The target was the copper chaperone CopZ from Bacillaceae.

Target sequence: MKETLKVEGMTCSCCVGKVEKSINQLDGVSSIKIDVDHKEVQVSFNKETVSLGQIKEKIEEEGYKVI

Starting nanobody, numbered sequentially rather than by an antibody scheme: QVQLVESGGGLVQPGGSLRLSCAASGFTFSVYAMGWYRQAPGKQRELVARFDSYGRTDYADSVKGRFTISGDNAKNTVYLQMNSLKPEDTAVYYCNAEEVDRSPRMLYVYYWGQGTQVTVSS

This is the structural model for those sequences.
């Protein structure tokens, strides 16, 4: 399953690392595509193992807002 | 579409060896780094070994001297030679790849395979 999230607050390459690291702790995520200029995070995941809500929670725990 | 397929896992006795392989396909941008992560039940996923496009390698302290990462550019394949295996090496091992497109925009893409089980037990 592939979903694109709009994420406010990602302004630099260090933010990319934090977002990636938080999401990769979840089992079932196969890819993460981070577009800093468009403030988008696209995730591919197995919806039987992880939910979009869990992914959103990880991003928000790092201090970014998911719209 | 990028695919990473791991193979080579299995059951091995302490002190044994395994060689993991990861076949990769479908990259659109430049591959900046490839590597291996592992995750034991109830634990966080951790870096095991990573190499980048400049030939630099990075290993977890717990595997230094025992594991060797290598690559075959002609086949888009990365290998992890695991020697002197210990019970604490038991985990699911994931191949990882990183793509970067820095021009005209900052686009970072991270991929993981489905994982291959490595079990070290007598």
């Amino acid at each position: 399953m592939k979903e694109t999230l709009k994420v406010e607050g990602m302004t630099c390459s260090c933010c990319v690392g934090k977002v990636e690291k938080s999401i990769n702790q979840l089992d079932g995520v196969s890819s993460i595509k981070i577009d800093v200029d468009h403030k988008e995070v696209q995730v591919s995941f197995n919806k039987e193992t992880v939910s979009l809500g869990q992914i959103k929670e990880k991003i928000e725990e790092e201090g970014y807002k998911v719209i | 579409q990028v695919q990473l397929v791991e193979s080579g896992g299995g059951l091995v006795q302490p002190g044994g060896s395994l060689r993991l392989s990861c076949a990769a396909s479908g990259f659109t941008f430049s591959v900046y780094a490839m590597g291996w992560y592992r995750q034991a039940p109830g634990k966080q996923r951790e870096l095991v070994a990573r190499f980048d496009s400049y030939g630099r390698t990075d290993y977890a302290d717990s595997v230094k001297g025992r594991f060797t990462i290598s690559g075959d550019n002609a086949k888009n394949t990365v290998y992890l030679q695991m020697n002197s295996l210990k019970p604490e090496d038991t985990a699911v091992y994931y191949c990882n790849a990183e793509e970067v497109d820095r021009s005209p925009r900052m686009l970072y893409v991270y991929y993981w395979g489905q994982g291959t089980q490595v079990t070290v037990s007598s």

All structures and binding outcomes here were computed, and none was measured.

## Design 1: positions 109 and 111

V to P at position 109 and Y to F at position 111 were computed as negative for binding against the starting nanobody, the first baseline. These CDR3 residues had rested against target K33 and S31, respectively, and the mutant could not be placed reliably. Proline may have distorted the backbone between binder Y108 and Y110, which both hydrogen-bonded to a target strand.

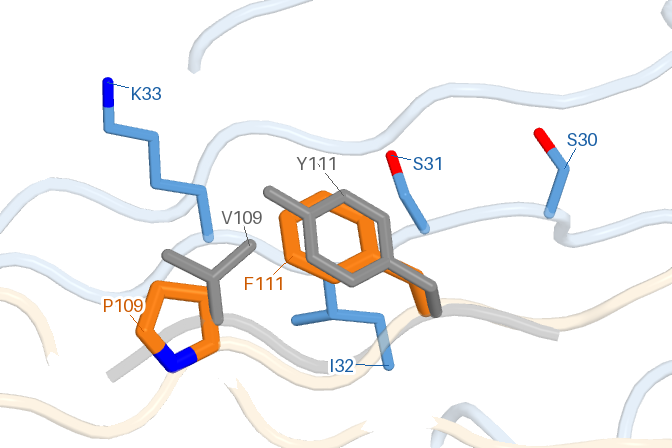
V to P at position 109 and Y to F at position 111, overlaid on the baseline pose, with old side chains gray, new ones orange and target S30 to K33 blue. Each close-up shows one of several predicted models, with close polar atoms joined by dashes; the text counts only contacts that most of the models share.

## Design 2: positions 104, 105, 107 and 108

P to I at position 104, R to I at 105, L to P at 107 and Y to Q at 108 were together predicted to reduce affinity. No dependable pose emerged. Possible costs included binder R105's salt bridge to target D35 and binder Y108's packing against target V16 and V36.

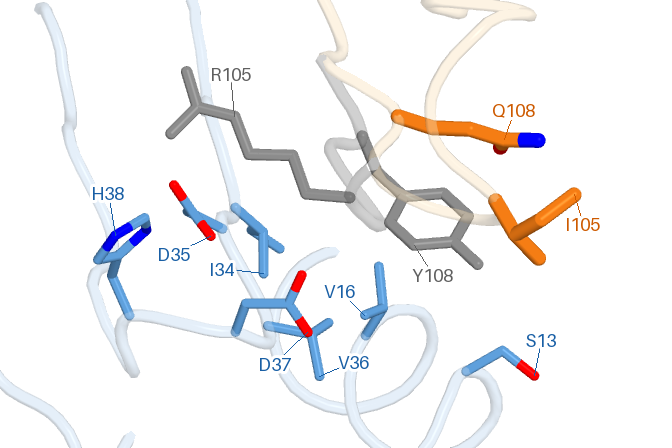
Y to Q at position 108 and R to I at 105, overlaid on the baseline pose near target V16, D35 and V36.

## Design 3: position 109

The prediction for V to T at position 109 was affinity-neutral, so the baseline stayed. Threonine, branched like valine, still lay against target K33, although binder L107 lost its contact with that lysine.

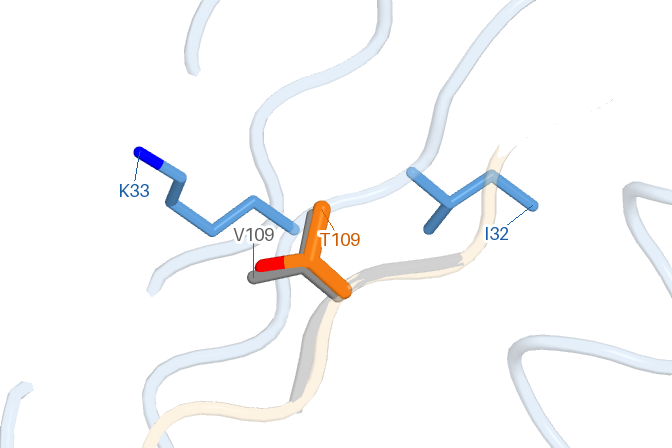
V to T at position 109, beside target I32 and K33.

## Design 4: positions 105 and 110

R to Q at position 105 with Y to R at 110 was computed as unfavorable for binding. The pose was uncertain. Glutamine could not keep the salt bridge to target D35, and arginine probably suited the hydrophobic target residues V16 and I32 less well than tyrosine had.

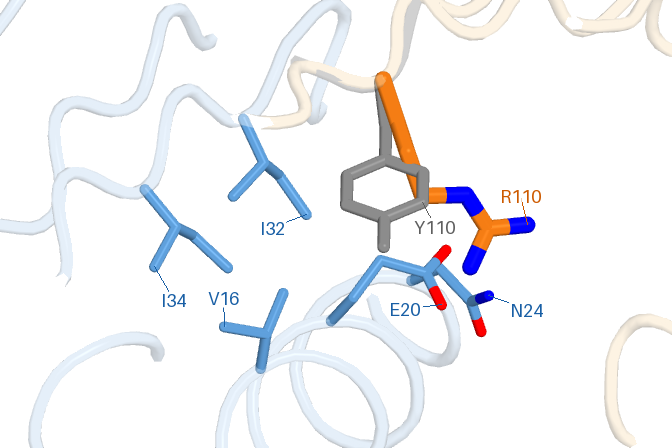
Y to R at position 110, overlaid on the baseline pose near target V16, E20 and I32.

## Design 5: positions 109 and 110

V to E at position 109 with Y to F at 110 was predicted to enhance affinity and became the baseline. Glutamate packed against target K33 without a salt bridge. Phenylalanine kept tyrosine's contacts with target V16, E20 and I32, suggesting that the hydroxyl was dispensable. Binder Q39 also gained packing against target D27, but no contact clearly explained the improvement.

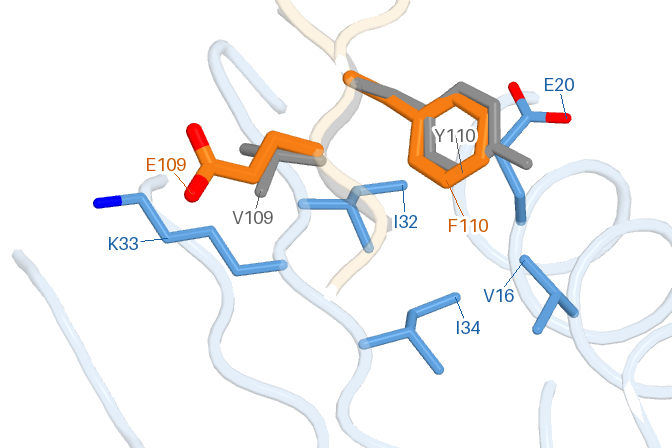
Y to F at position 110 and V to E at 109, with target V16, E20, I32 and K33.

## Design 6: position 105

R to F at position 105 was modelled as affinity-reducing. The ring still touched target H38, but the hydrogen bond to it and the salt bridge to target D35 disappeared. Those polar contacts apparently mattered in this baseline.

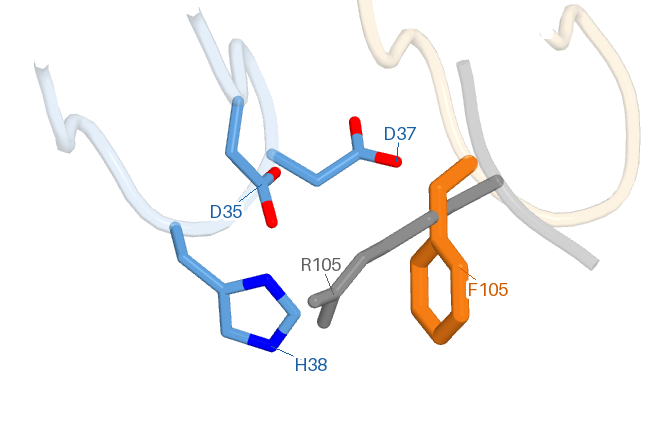
R to F at position 105, near target D35, D37 and H38.

## Design 7: positions 33, 54, 98 and 102

A to E at position 33, Y to R at 54, E to N at 98 and R to E at 102 were computed as positive for binding, and all were carried forward. None of these CDR positions touched the target consistently, before or after. Binder F110 gained packing against target I34, while binder R105 lost its hydrogen bond to target H38. The benefit may have been indirect, through loop shape or charge.

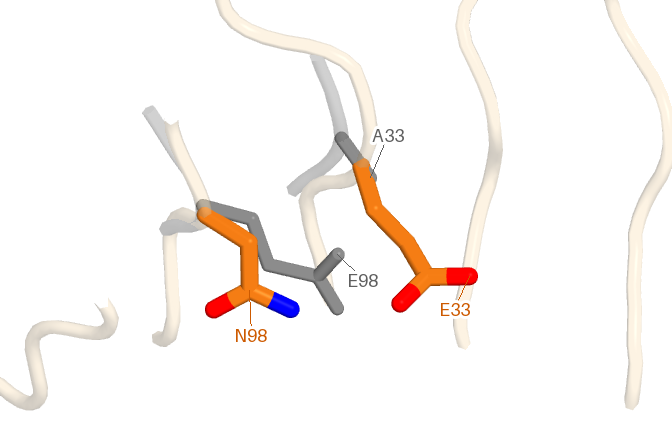
A to E at position 33 and E to N at 98, with no target residue near enough to draw.

## Design 8: positions 105, 106, 108 and 109

R to H at position 105, M to Y at 106, Y to L at 108 and E to Q at 109 were predicted to reduce affinity sharply. The old residues had lined target K33 through V36, with binder Y108 also reaching target V16. Without a credible pose, the loss could not be traced to any one mutation.

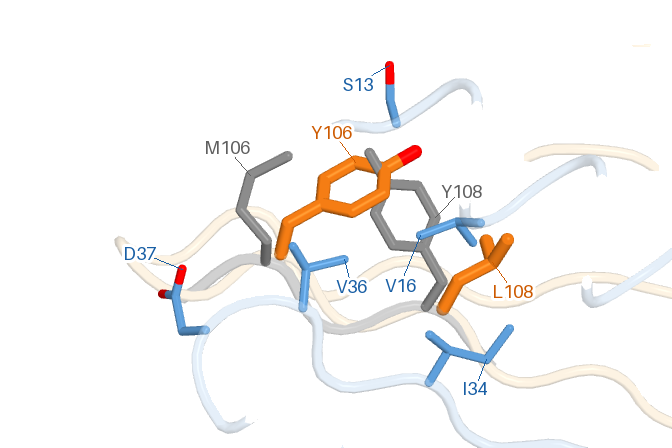
Y to L at position 108 and M to Y at 106, near target V16, V36 and D37.

## Design 9: positions 100 and 111

The prediction for V to T at position 100 with Y to S at 111 was affinity-enhancing, and both entered the baseline. Position 100 made no lasting contact, and serine only grazed target S30 and S31, whereas tyrosine had packed against S31 and K33. Elsewhere, binder R45 gained a hydrogen bond to the backbone of target N24, and binder M106 reached target D37. These adjustments may have outweighed the loss of binder R105's salt bridge.

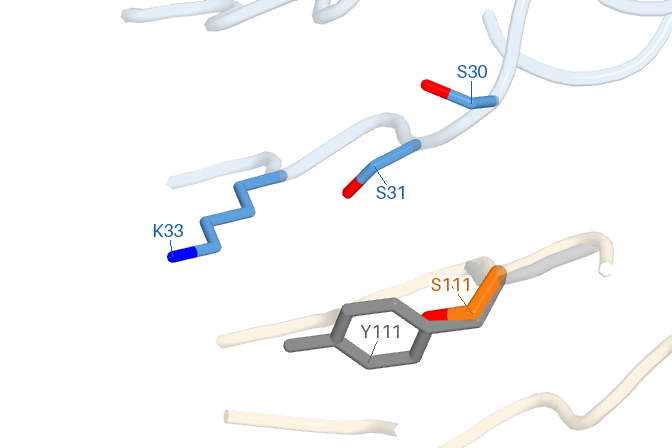
Y to S at position 111, beside target S30, S31 and K33.

## Design 10: positions 107 and 108

L to Y at position 107 with Y to W at 108 was computed as flat for binding and was not kept. The larger side chains added contacts with target K33 and S13, respectively, and the backbone bond to target I34 survived. There seemed to be room for bulk here, but no net reward.

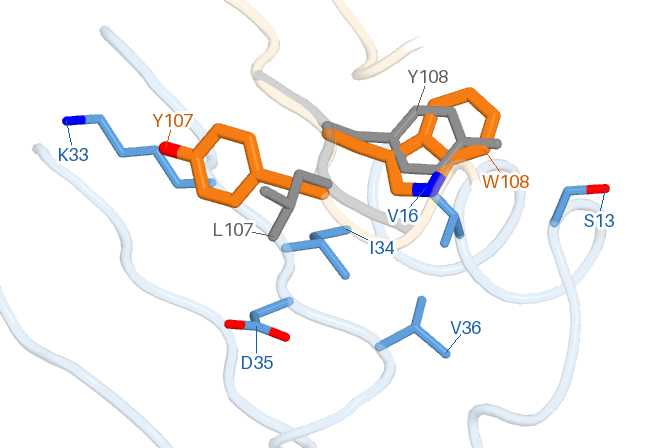
Y to W at position 108 and L to Y at 107, with target S13, V16, K33 and D35.

## Design 11: positions 107 and 110

L to M at position 107 with F to M at 110 was predicted to weaken binding. Both methionines retained their predecessors' partners, so the contacts alone did not explain the loss. A flexible chain may have filled the patch around target V16, I32 and I34 less well than a rigid ring.

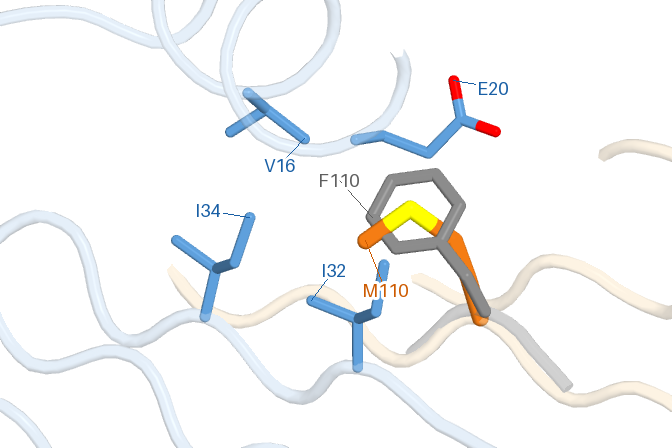
F to M at position 110, among target V16, E20, I32 and I34.

## Design 12: position 110

F to K at position 110 was modelled as strongly affinity-reducing, and no reliable complex emerged. Lysine might in principle have paired with target E20, but losing the ring and bringing a charge against target V16, I32 and I34 probably cost much more.

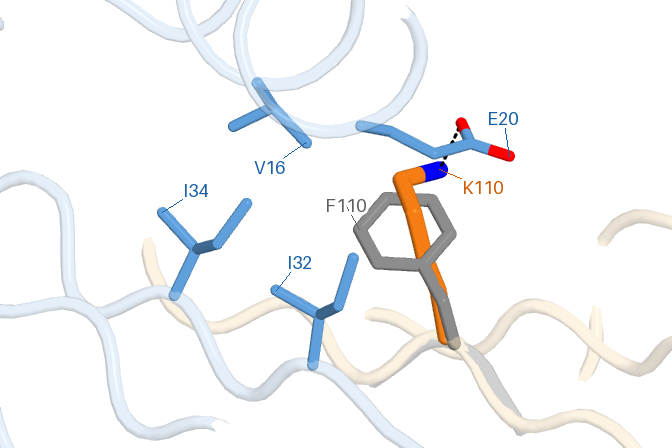
F to K at position 110, with target V16, E20, I32 and I34.

## Design 13: positions 105 and 106

R to L at position 105 with M to R at 106 was computed as neutral for binding, leaving the baseline unchanged. By now binder R105 only brushed target S13, so there was probably little to lose. Binder R106 kept the backbone bond to target V36 and traded packing on that valine for a salt bridge to target D37, apparently an even exchange.

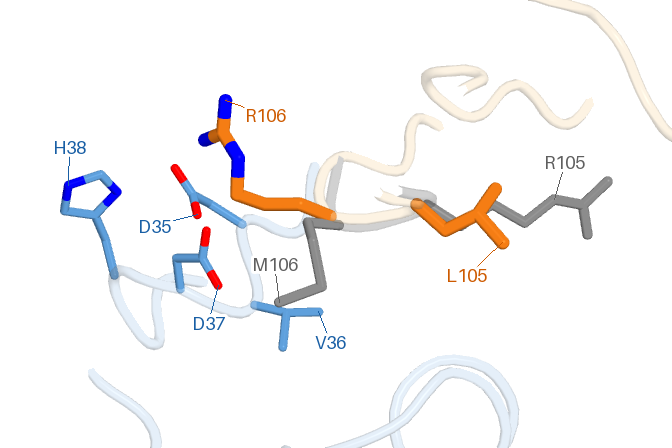
M to R at position 106 and R to L at 105, near target D35 to H38.

## Design 14: position 109

E to V at position 109 was predicted to enhance affinity, and the restored valine joined the baseline. It still packed against target K33, while hydrogen bonds appeared from binder Q39 to target D27 and from binder F110 to target S31. Valine's preference for extended backbones may have helped. The reversal also suggested that phenylalanine had driven the gain in design 5, although the surrounding sequence had since changed.

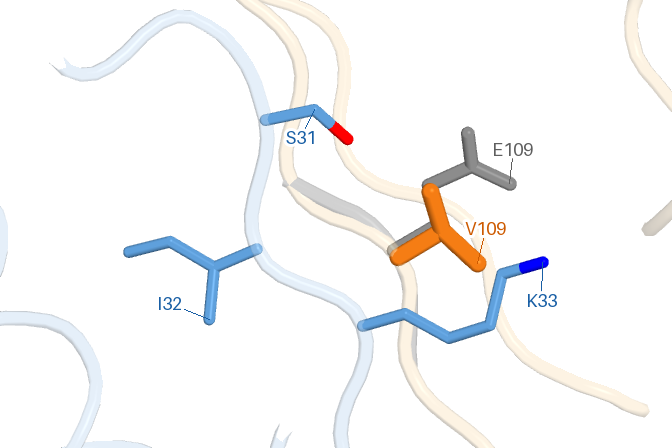
E to V at position 109, beside target S31, I32 and K33.

## Design 15: positions 106 and 110

The prediction for M to W at position 106 with F to L at 110 was strongly affinity-reducing. The binder could not be positioned with confidence. Tryptophan may have crowded target V36 and D37, or leucine may have covered target V16 and I32 poorly.

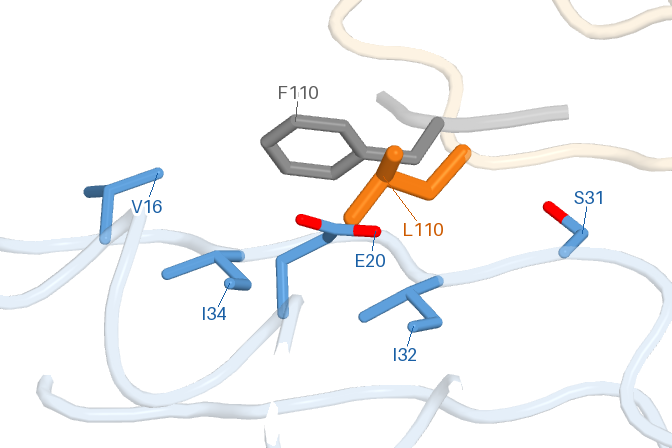
F to L at position 110, overlaid on the baseline pose near target V16, E20 and I32.

## Design 16: positions 107 and 109

L to Y at position 107 with V to S at 109 was computed as strongly negative for binding. The binder strand slipped by one residue: Y107 took over the backbone bond to target I34, and S109 the one to target I32. This put a small polar side chain where phenylalanine had been. Since tyrosine at 107 had been tolerated in design 10, serine or the combination was the likelier cause.

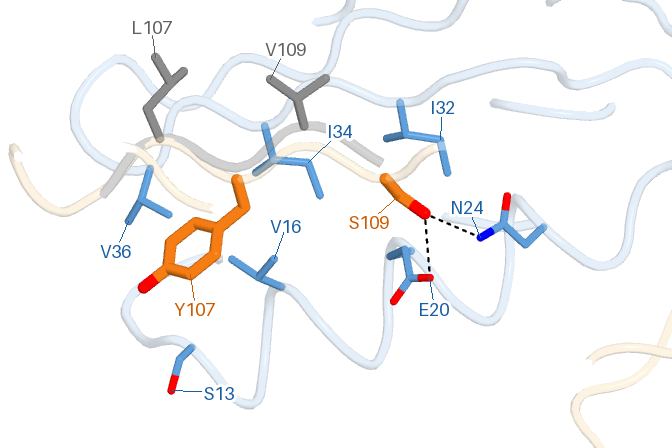
L to Y at position 107 and V to S at 109, with target V16, E20, I32 and I34.

## Design 17: position 110

F to E at position 110 was predicted to reduce affinity. Glutamate kept the backbone bonds and hydrogen-bonded to target N24, but lost the packing against target V16 and I32. It also sat near target E20, where like charges probably repelled.

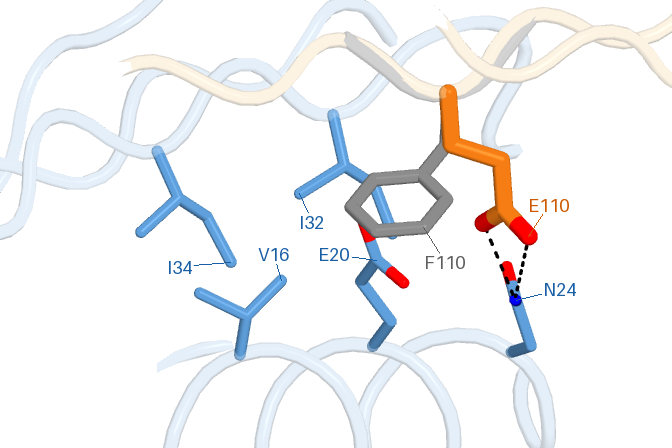
F to E at position 110, near target V16, E20, N24 and I32.

## The final design

Design 14 was the best overall, with far better predicted binding than the starting nanobody.

Final sequence: QVQLVESGGGLVQPGGSLRLSCAASGFTFSVYEMGWYRQAPGKQRELVARFDSRGRTDYADSVKGRFTISGDNAKNTVYLQMNSLKPEDTAVYYCNANETDESPRMLYVFSWGQGTQVTVSS

It carried A to E at position 33, Y to R at 54, E to N at 98, V to T at 100, R to E at 102, Y to F at 110 and Y to S at 111.

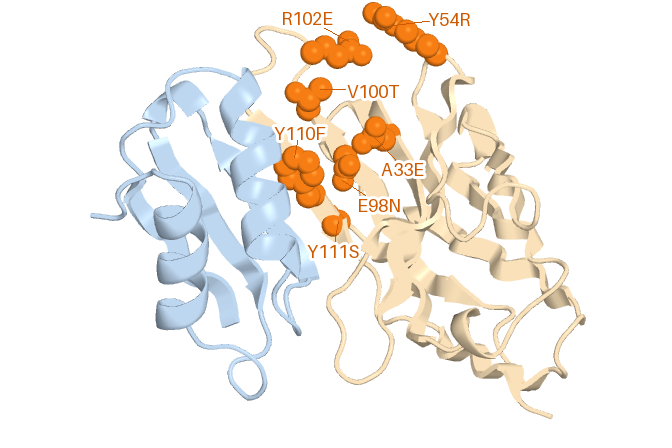
The final complex, with the target pale blue, the binder pale orange and side chains that differ from the start as orange spheres.

The predictions favored an extended binder strand whose residues 106, 108, 110 and 112 made backbone hydrogen bonds to target V36, I34, I32 and S30, respectively. Binder framework residues Q39, Q44 and R45 added contacts around target N24 to V29, and binder W112 packed between the target's helix and strand, though none of these was varied.

The clearest side-chain preference was an aromatic ring at binder position 110, probably best as phenylalanine, against target V16, E20 and I32. The favored designs also kept an aromatic at 108 and leucine at 107, with valine preferred to glutamate at 109. Position 106 accepted methionine or, in a paired mutation, arginine, and 111 needed no large side chain. The predictions argued against charge at 110 and, less directly because those mutations came in combinations, against aliphatic residues there, proline within the strand and serine at 109.